The starting design is a nanobody directed at the bacterial competence protein TfoX. All effects on binding described here, like the structures behind them, come from computation rather than experiment.

Target sequence: MRAGRKEDSYRDFVLDQLRFLGGIGCRSMFGGYGLYLGADFFGILHAGRLYFKTDEKTREKYRIRGMAPFAPSEKQVLKAYYEVPGEIVEDDELLASWAREAATCRGRGKVPSREKG

Starting nanobody: QVQLQESGGGLVQAGGSLRLSCAASGGTISRYDIAWFRQAPGKAREFAAGISVALGLADYEDSVKGRFTISRDNAKNTMYLQMNSLKPEDTAVYYCAAQDPSNPGDFYDPKNWAYWGKGTQVTVSS

Predicted starting complex, target first:
């Protein structure tokens, strides 16, 4: 299913919450949106939910809040991506902090790029 | 400046299978988003299948889901489209495409893809 009007509204809300982060990119893909900070893919908007990239160091704070990994289908679970708790989404300073952290996480989903400085 | 070249097109009976290949040179395919688009006679070029390097996931246009499989072989610097259970409506020129994953833009819109092969014809007869 391609992204719909409800997905567009939530996308717009999340992008507004992150408006002070420079270099945010938002690309329609996989029935939702991929989020980039510069060249670094950090998040997924899908079916009205926001997921951030995690690594071994950052994942636990999502898990202890009861957040589940992103599962785009019955056969696919992206264990590196966890739903962002609603309390974080609603707090623009915390959301920005978690987004910057997500953009630095290693593992599947790191976008290869040619750095120019 | 990755360069792309498709092969494997041809004529096939409905219900049959084909595997398209797309060899890349001048760049490393594993560093790009990759996709297959198709253009039926008299129609716009449309997304068929793609892989996001960021997610490592394949996405498919609804009409091919379950029948087509996009894949790549990084050692051979080649992407593939396995097409099963082919239908006459799959008749089209198939293009492989690549894009720098850091560029914004709708994954499904051909205007957001920088590198293209020349296309290979697939014809599915009734």
């Amino acid at each position: 299913m391609r992204a719909g009007r409800k997905e567009d509204s939530y996308r717009d809300f999340v992008l507004d919450q992150l408006r002070f982060l420079g270099g945010i990119g938002c690309r329609s893909m996989f029935g939702g949106y991929g989020l980039y900070l510069g060249a670094d893919f950090f998040g997924i908007l899908h079916a009205g939910r926001l997921y951030f990239k995690t690594d071994e160091k950052t994942r636990e704070k999502y898990r202890i809040r009861g957040m589940a990994p992103f599962a785009p289908s019955e056969k696919q679970v992206l264990k590196a991506y966890y739903e962002v708790p609603g309390e974080i989404v609603e707090d623009d300073e915390l959301l920005a902090s978690w987004a910057r952290e997500a953009a630095t996480c290693r593992g599947r989903g790191k976008v290869p790029s040619r750095e120019k400085g | 400046q990755v360069q792309l070249q498709e092969s494997g097109g041809g004529l096939v009976q409905a219900g049959g299978s084909l595997r398209l290949s797309c060899a890349a040179s001048g760049g490393t395919i594993s560093r790009y988003d990759i996709a297959w688009f198709r253009q039926a006679p008299g129609k716009a070029r449309e997304f068929a299948a793609g892989i996001s390097v960021a997610l490592g996931l394949a996405d498919y246009e609804d009409s091919v889901k379950g029948r087509f499989t996009i894949s790549r072989d990084n050692a051979k610097n080649t992407m593939y489209l396995q097409m099963n259970s082919l239908k006459p409506e799959d008749t089209a020129v198939y293009y492989c495409a690549a894009q720098d994953p850091s560029n914004p833009g709708d994954f499904y819109d051909p205007k957001n893809w920088a590198y293209w092969g020349k296309g290979t014809q697939v014809t599915v007869s009734s």

Residues are numbered sequentially along each chain, not by an antibody scheme. The nanobody sits mainly on its CDR2 and CDR3 loops. In CDR2, L55 nestles among target F30, F41, I44, L78 and Y81, while S52, L57 and D59 gather around target F30. In CDR3, G105, F107 and Y108 hydrogen-bond along the target stretch from R27 to G31. From CDR1, D33 forms a salt bridge with target R27, and R31 lies near the like-charged target R114.

## Variant 1: positions 33 and 55

What happens with D to S at position 33 and L to W at position 55?

Result: Predicted affinity is lower, and the variant cannot be placed reliably on the target. Serine lacks the charge that pairs with target R27, and tryptophan may be too bulky for the hydrophobic pocket L55 occupies. Either could be responsible.

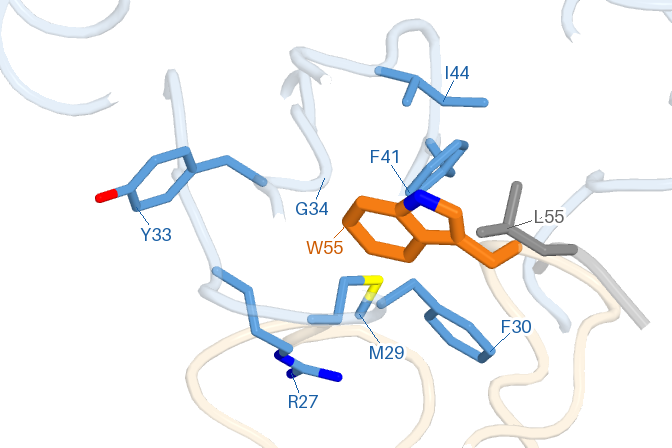
L to W at position 55, overlaid on the earlier pose near target F30, F41 and I44, with the old side chain gray, the new one orange and target residues blue. The close-ups each come from a single predicted structure, whose polar contacts are dashed; some don't hold up in repeat predictions, and the text doesn't count them.

## Variant 2: positions 56 and 58

Does CDR2 benefit from G to T at position 56 with A to L at position 58?

Result: This is a poorer predicted binder, with an uncertain binding mode. G56 has no lasting contact and A58 only grazes target F30, so lost contacts explain little. Larger side chains may distort the loop.

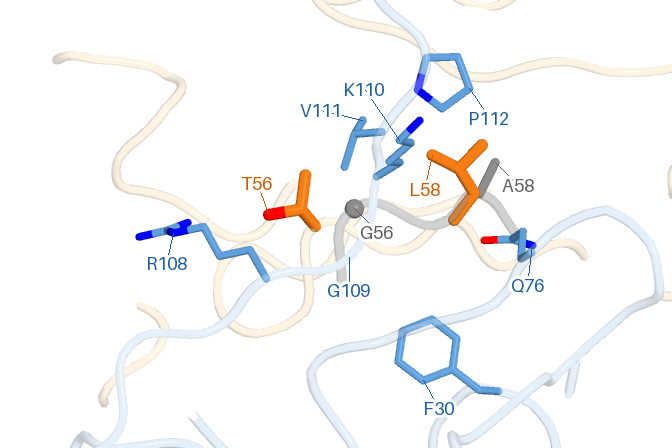
G to T at position 56 and A to L at position 58, with target F30, Q76 and P112.

## Variant 3: position 53

What does V to L at position 53 do?

Result: Predicted affinity is about the same, and valine stays. This CDR2 side chain trades contact with target P112 for contact with target K110 and V111, apparently an even exchange.

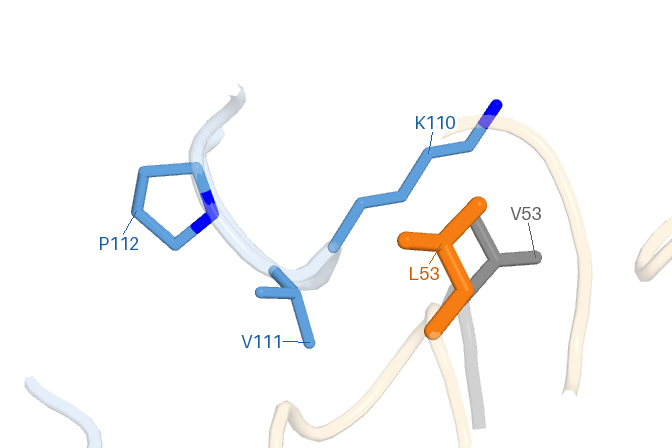
V to L at position 53, beside target K110, V111 and P112.

## Variant 4: positions 99 and 104

How does CDR3 respond to Q to I at position 99 and P to Y at position 104?

Result: The pair is expected to enhance affinity, and both mutations are carried forward. P104 only brushes target R27, whereas Y104 rests against target G25 and Y36 and hydrogen-bonds to the backbone of target G38. I99 adds a faint contact with target R27 where glutamine had nothing persistent. Meanwhile, binder D59 loses its hydrogen bond to target F30. Tyrosine's ring and hydroxyl offer the likelier explanation for the gain, though neither mutation is tested alone.

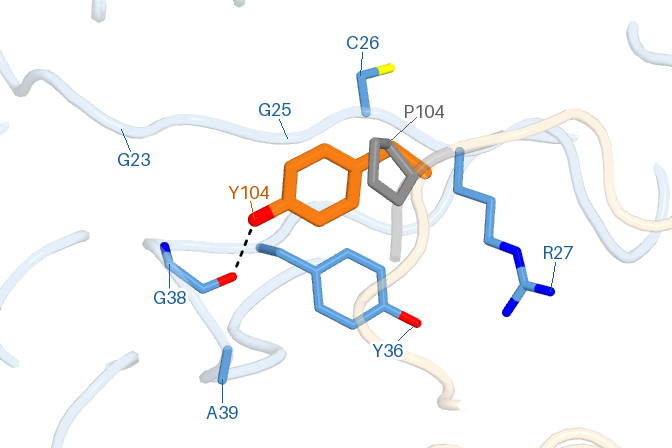
P to Y at position 104, with target G25, R27, Y36 and G38.

## Variant 5: position 59

What follows from D to M at position 59?

Result: Predicted affinity is lower than for the best design so far. Methionine still lies against target F30, but binder S52 and F107 both lose their contact with that residue. The longer side chain may disturb how its neighbours fit around the ring.

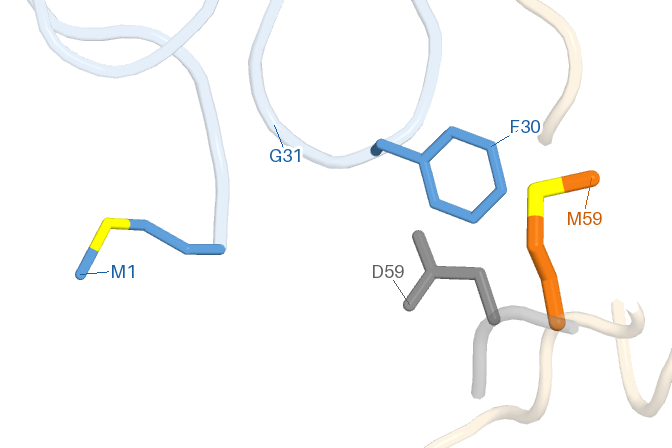
D to M at position 59, near target M1, F30 and G31.

## Variant 6: position 101

Does P to K at position 101 make a difference?

Result: Predicted affinity is essentially unchanged, so proline remains. The backbone hydrogen bond from this CDR3 position to target Y36 disappears, and lysine finds no regular partner. The contacts do not explain why this costs so little.

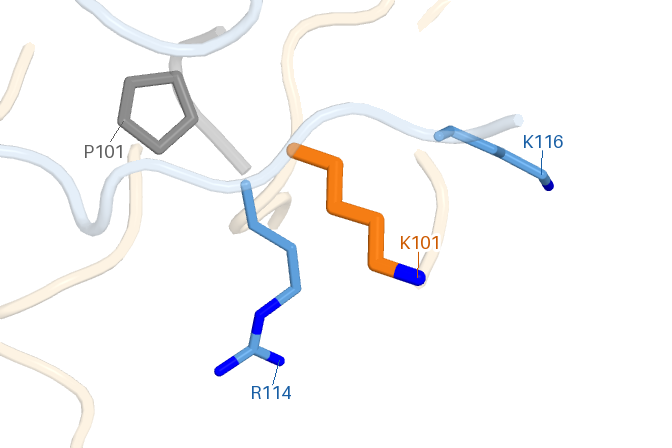
P to K at position 101, with the old binder overlaid on the new pose and target R114 and K116 shown.

## Variant 7: positions 33 and 102

How does the design fare with D to N at position 33 and S to Y at position 102?

Result: It is a much poorer predicted binder, and no dependable pose emerges. Asparagine keeps aspartate's shape but cannot form the salt bridge with target R27. Tyrosine also puts a large ring where the small S102 meets target A39, so lost charge and crowding are both plausible causes.

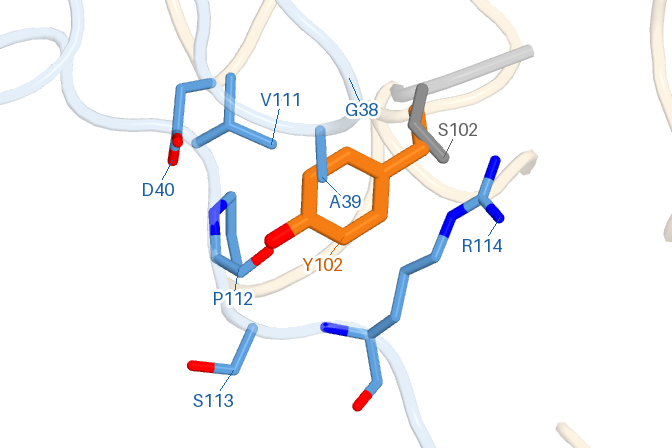
S to Y at position 102, superimposed on the earlier pose near target G38, A39 and D40.

## Variant 8: positions 54 and 55

What comes of A to T at position 54 together with L to F at position 55?

Result: These mutations are expected to reduce affinity sharply, and the model cannot settle on a placement. A54 touches target F41, next to the pocket holding binder L55. An aromatic ring may fit there less well than leucine, as variant 1 also suggests, but the branched threonine could equally be at fault.

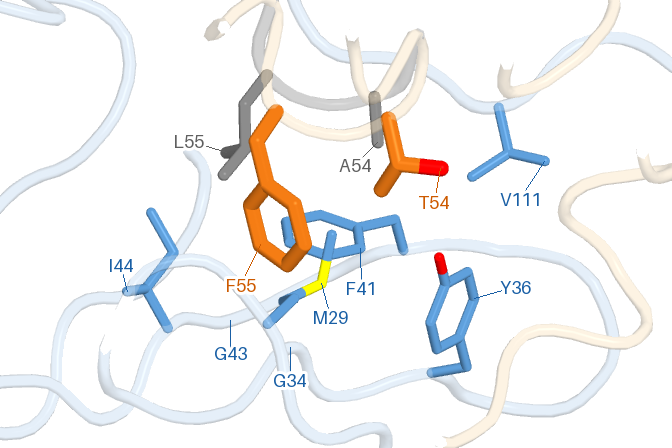
A to T at position 54 and L to F at position 55, overlaid on the earlier pose by target F41 and I44.

## Variant 9: positions 32 and 106

What is the effect of Y to H at position 32 and D to L at position 106?

Result: Predicted affinity is lower. Neither residue at CDR1 position 32 engages the target consistently, and leucine, like D106, only skims target S28. However, the nanobody settles differently and G105 loses its backbone hydrogen bond to target R27, which suggests an indirect effect on loop positioning.

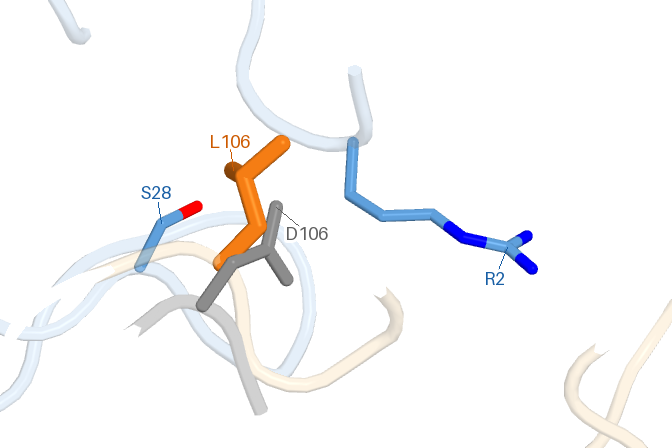
D to L at position 106, beside target R2 and S28.

## Variant 10: positions 106 and 108

What about two conservative mutations, D to E at position 106 and Y to F at position 108?

Result: Predicted affinity is far lower, with no trustworthy pose. In the best design so far, Y108 lies against target M1 and M29 and hydrogen-bonds to the backbone of target F30 and G31. Phenylalanine lacks the hydroxyl for such bonds, a likely cost, although the longer glutamate near target S28 may contribute.

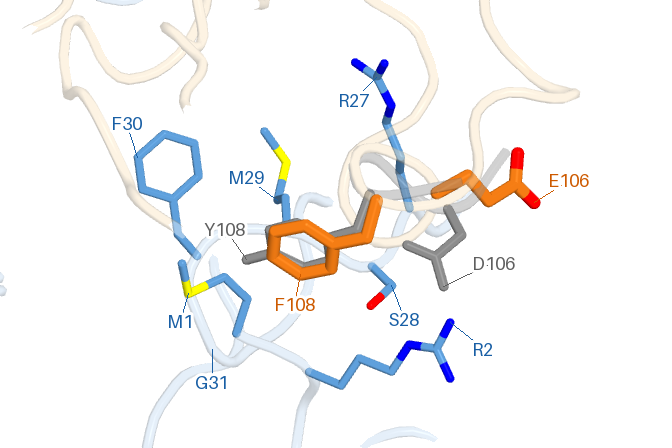
D to E at position 106 and Y to F at position 108, superimposed on the earlier pose along target S28 to G31.

## Variant 11: positions 30 and 108

Where do S to I at position 30 and Y to D at position 108 lead?

Result: The variant is a poorer predicted binder. CDR1 position 30 makes no sustained contact before or after. D108 keeps none of tyrosine's contacts, probably because it is too short and has no ring to lay against the target methionines. Binder P101 also loses its hydrogen bond to target Y36.

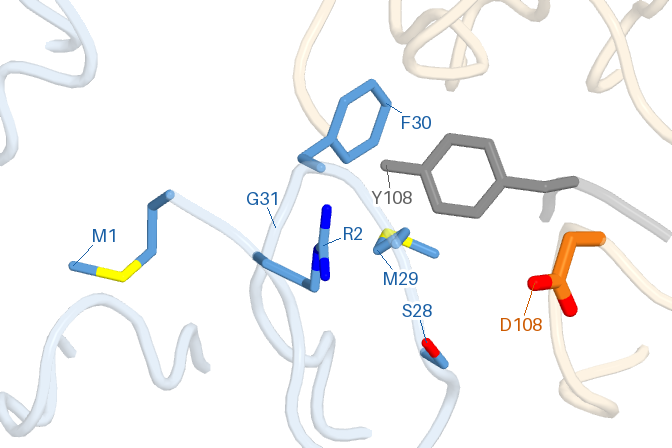
Y to D at position 108, with target M1, M29, F30 and G31.

## Variant 12: positions 33 and 52

How do D to E at position 33 and S to G at position 52 affect the design?

Result: A large reduction in affinity is expected, and the binding mode is unresolved. Glutamate keeps the negative charge, but its extra length may misalign it with target R27. Glycine removes the side chain that touches target F30 and may loosen CDR2. The two effects cannot be separated.

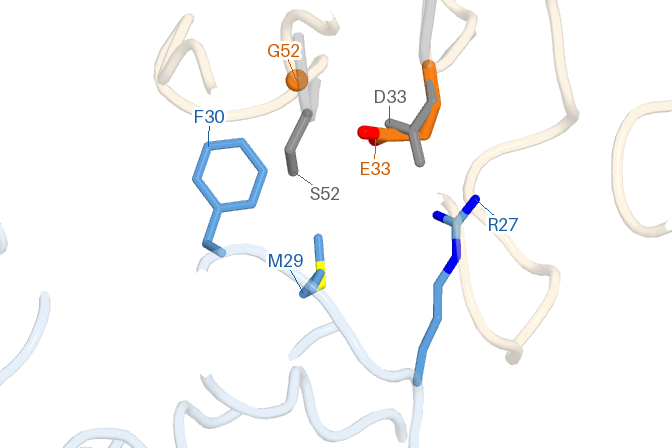
D to E at position 33 and S to G at position 52, overlaid on the earlier pose near target R27 and F30.

## Variant 13: positions 54 and 57

What happens to CDR2 with A to V at position 54 and L to G at position 57?

Result: This is a far poorer predicted binder, without a credible placement. Valine, like threonine in variant 8, branches close to the backbone and may sit awkwardly by target F41. Glycine gives up the side chain that meets target F30, P72 and L78, and adds flexibility. Either change might unsettle the loop.

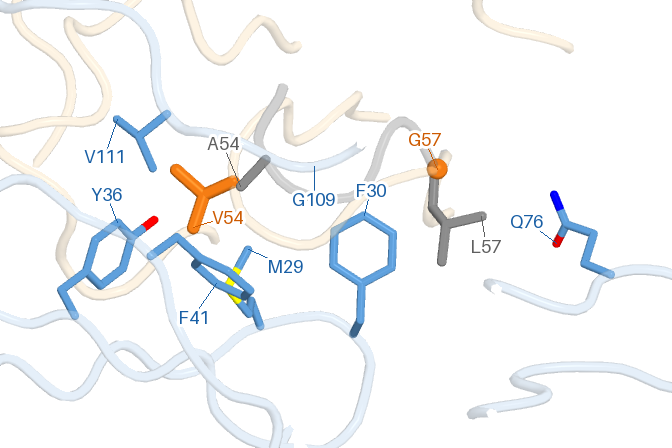
A to V at position 54 and L to G at position 57, superimposed on the earlier pose with target F30, F41 and Q76.

## Variant 14: positions 59 and 105

What do D to Y at position 59 and G to E at position 105 bring?

Result: Predicted affinity is much lower, and the pose is in doubt. Tyrosine may crowd target F30. G105 bonds to target R27 through its backbone, and adding a side chain could hinder that approach, even one whose charge complements arginine.

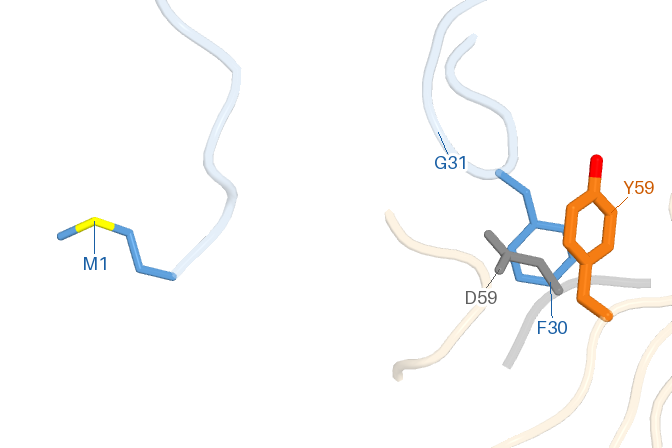
D to Y at position 59, near target M1, F30 and G31.

## Variant 15: position 108

How does Y to M at position 108 compare?

Result: The mutation is expected to reduce affinity. Methionine holds none of tyrosine's contacts with target M1, M29, F30 or G31, and the nanobody moves on the target. This single mutation shows that tyrosine matters in the model, and suggests that hydrophobicity alone cannot replace it.

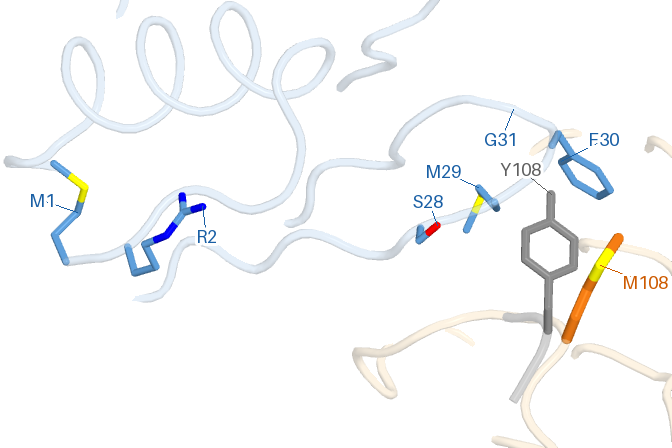
Y to M at position 108, beside target M1, M29, F30 and G31.

## Variant 16: position 54

What does A to N at position 54 change?

Result: Predicted affinity is much higher, and this becomes the best design so far. N54 keeps the contact with target F41 and gains a hydrogen bond from its backbone to target Y81. Asparagine readily adopts turn conformations that threonine and valine disfavor, so it may help by shaping the loop to present that backbone.

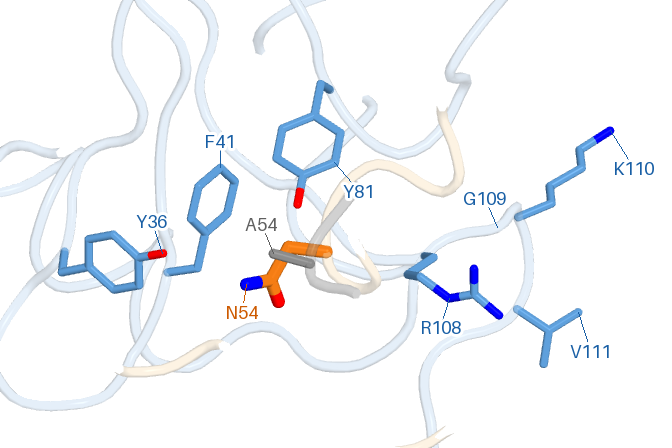
A to N at position 54, with target Y36, F41 and Y81.

## Variant 17: positions 59 and 106

What is the outcome of D to N at position 59 and D to M at position 106?

Result: The variant is a much poorer predicted binder and has no well-defined pose. In the best design so far, D106 now forms a salt bridge with target R2, which methionine cannot make. D59, beside target F30, loses its charge too, so either mutation may account for the drop.

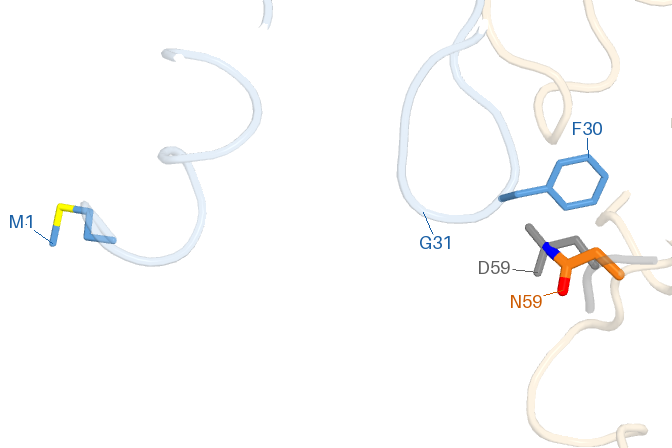
D to N at position 59, near target M1, F30 and G31.

## Variant 18: positions 57 and 100

How do L to A at position 57 and D to N at position 100 play out?

Result: This is a better predicted binder, and both mutations are kept. A57 still touches target F30 and L78 but no longer reaches P72. Nearby, binder L55 gains contact with target M29, and the backbone of binder A58 hydrogen-bonds to target Q76. The smaller side chain may let CDR2 settle closer. Position 100 has no stable contact in either form, but an indirect contribution remains possible.

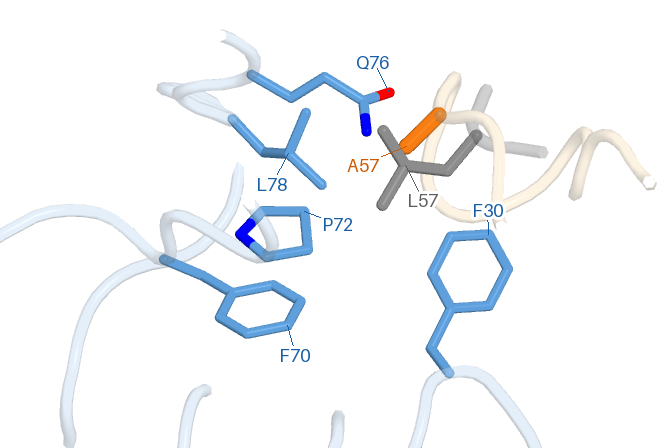
L to A at position 57, with target F30, P72, Q76 and L78.

## The design and its target

Variant 18 is the best overall, with a confidently modelled interface and far higher predicted affinity than the start. It carries N54, A57, I99, N100 and Y104.

Final nanobody: QVQLQESGGGLVQAGGSLRLSCAASGGTISRYDIAWFRQAPGKAREFAAGISVNLGAADYEDSVKGRFTISRDNAKNTMYLQMNSLKPEDTAVYYCAAINPSNYGDFYDPKNWAYWGKGTQVTVSS

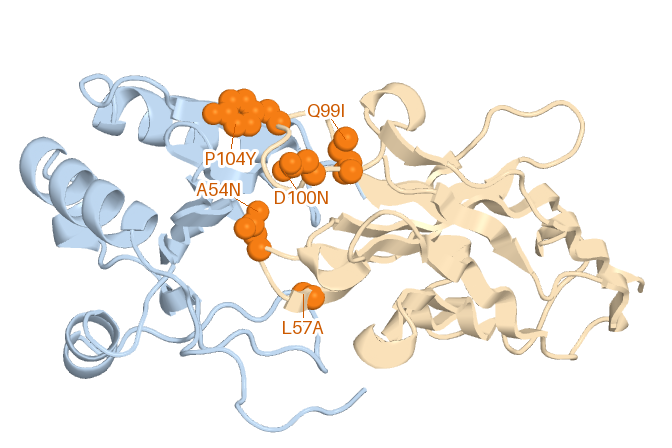
The final complex, with the target pale blue, the binder pale orange and side chains that differ from the start as orange spheres.

In CDR2, the predictions favor leucine at position 55, filling the pocket of target M29, F30, F41, I44, F70, L78 and Y81. Asparagine at 54 gives the clearest single gain. Compact S52, A57 and D59 surround target F30, with D59 again bonding to its backbone.

In CDR3, they favor tyrosines at 104 and 108, each combining ring contact with hydrogen bonding to the target backbone. Between them, G105 bonds to target R27, while F107 pairs its backbone with target S28 and covers target M29 and F30. Aspartates at binder positions 33 and 106 answer target R27 and R2.

The predictions argue against replacing binder Y108 or putting methionine at 59. More tentatively, because the mutations come in pairs, they argue against aromatic rings at 55, threonine or valine at 54, glycine at 52 or 57, a side chain at 105, and changes to the aspartates at 33 and 106.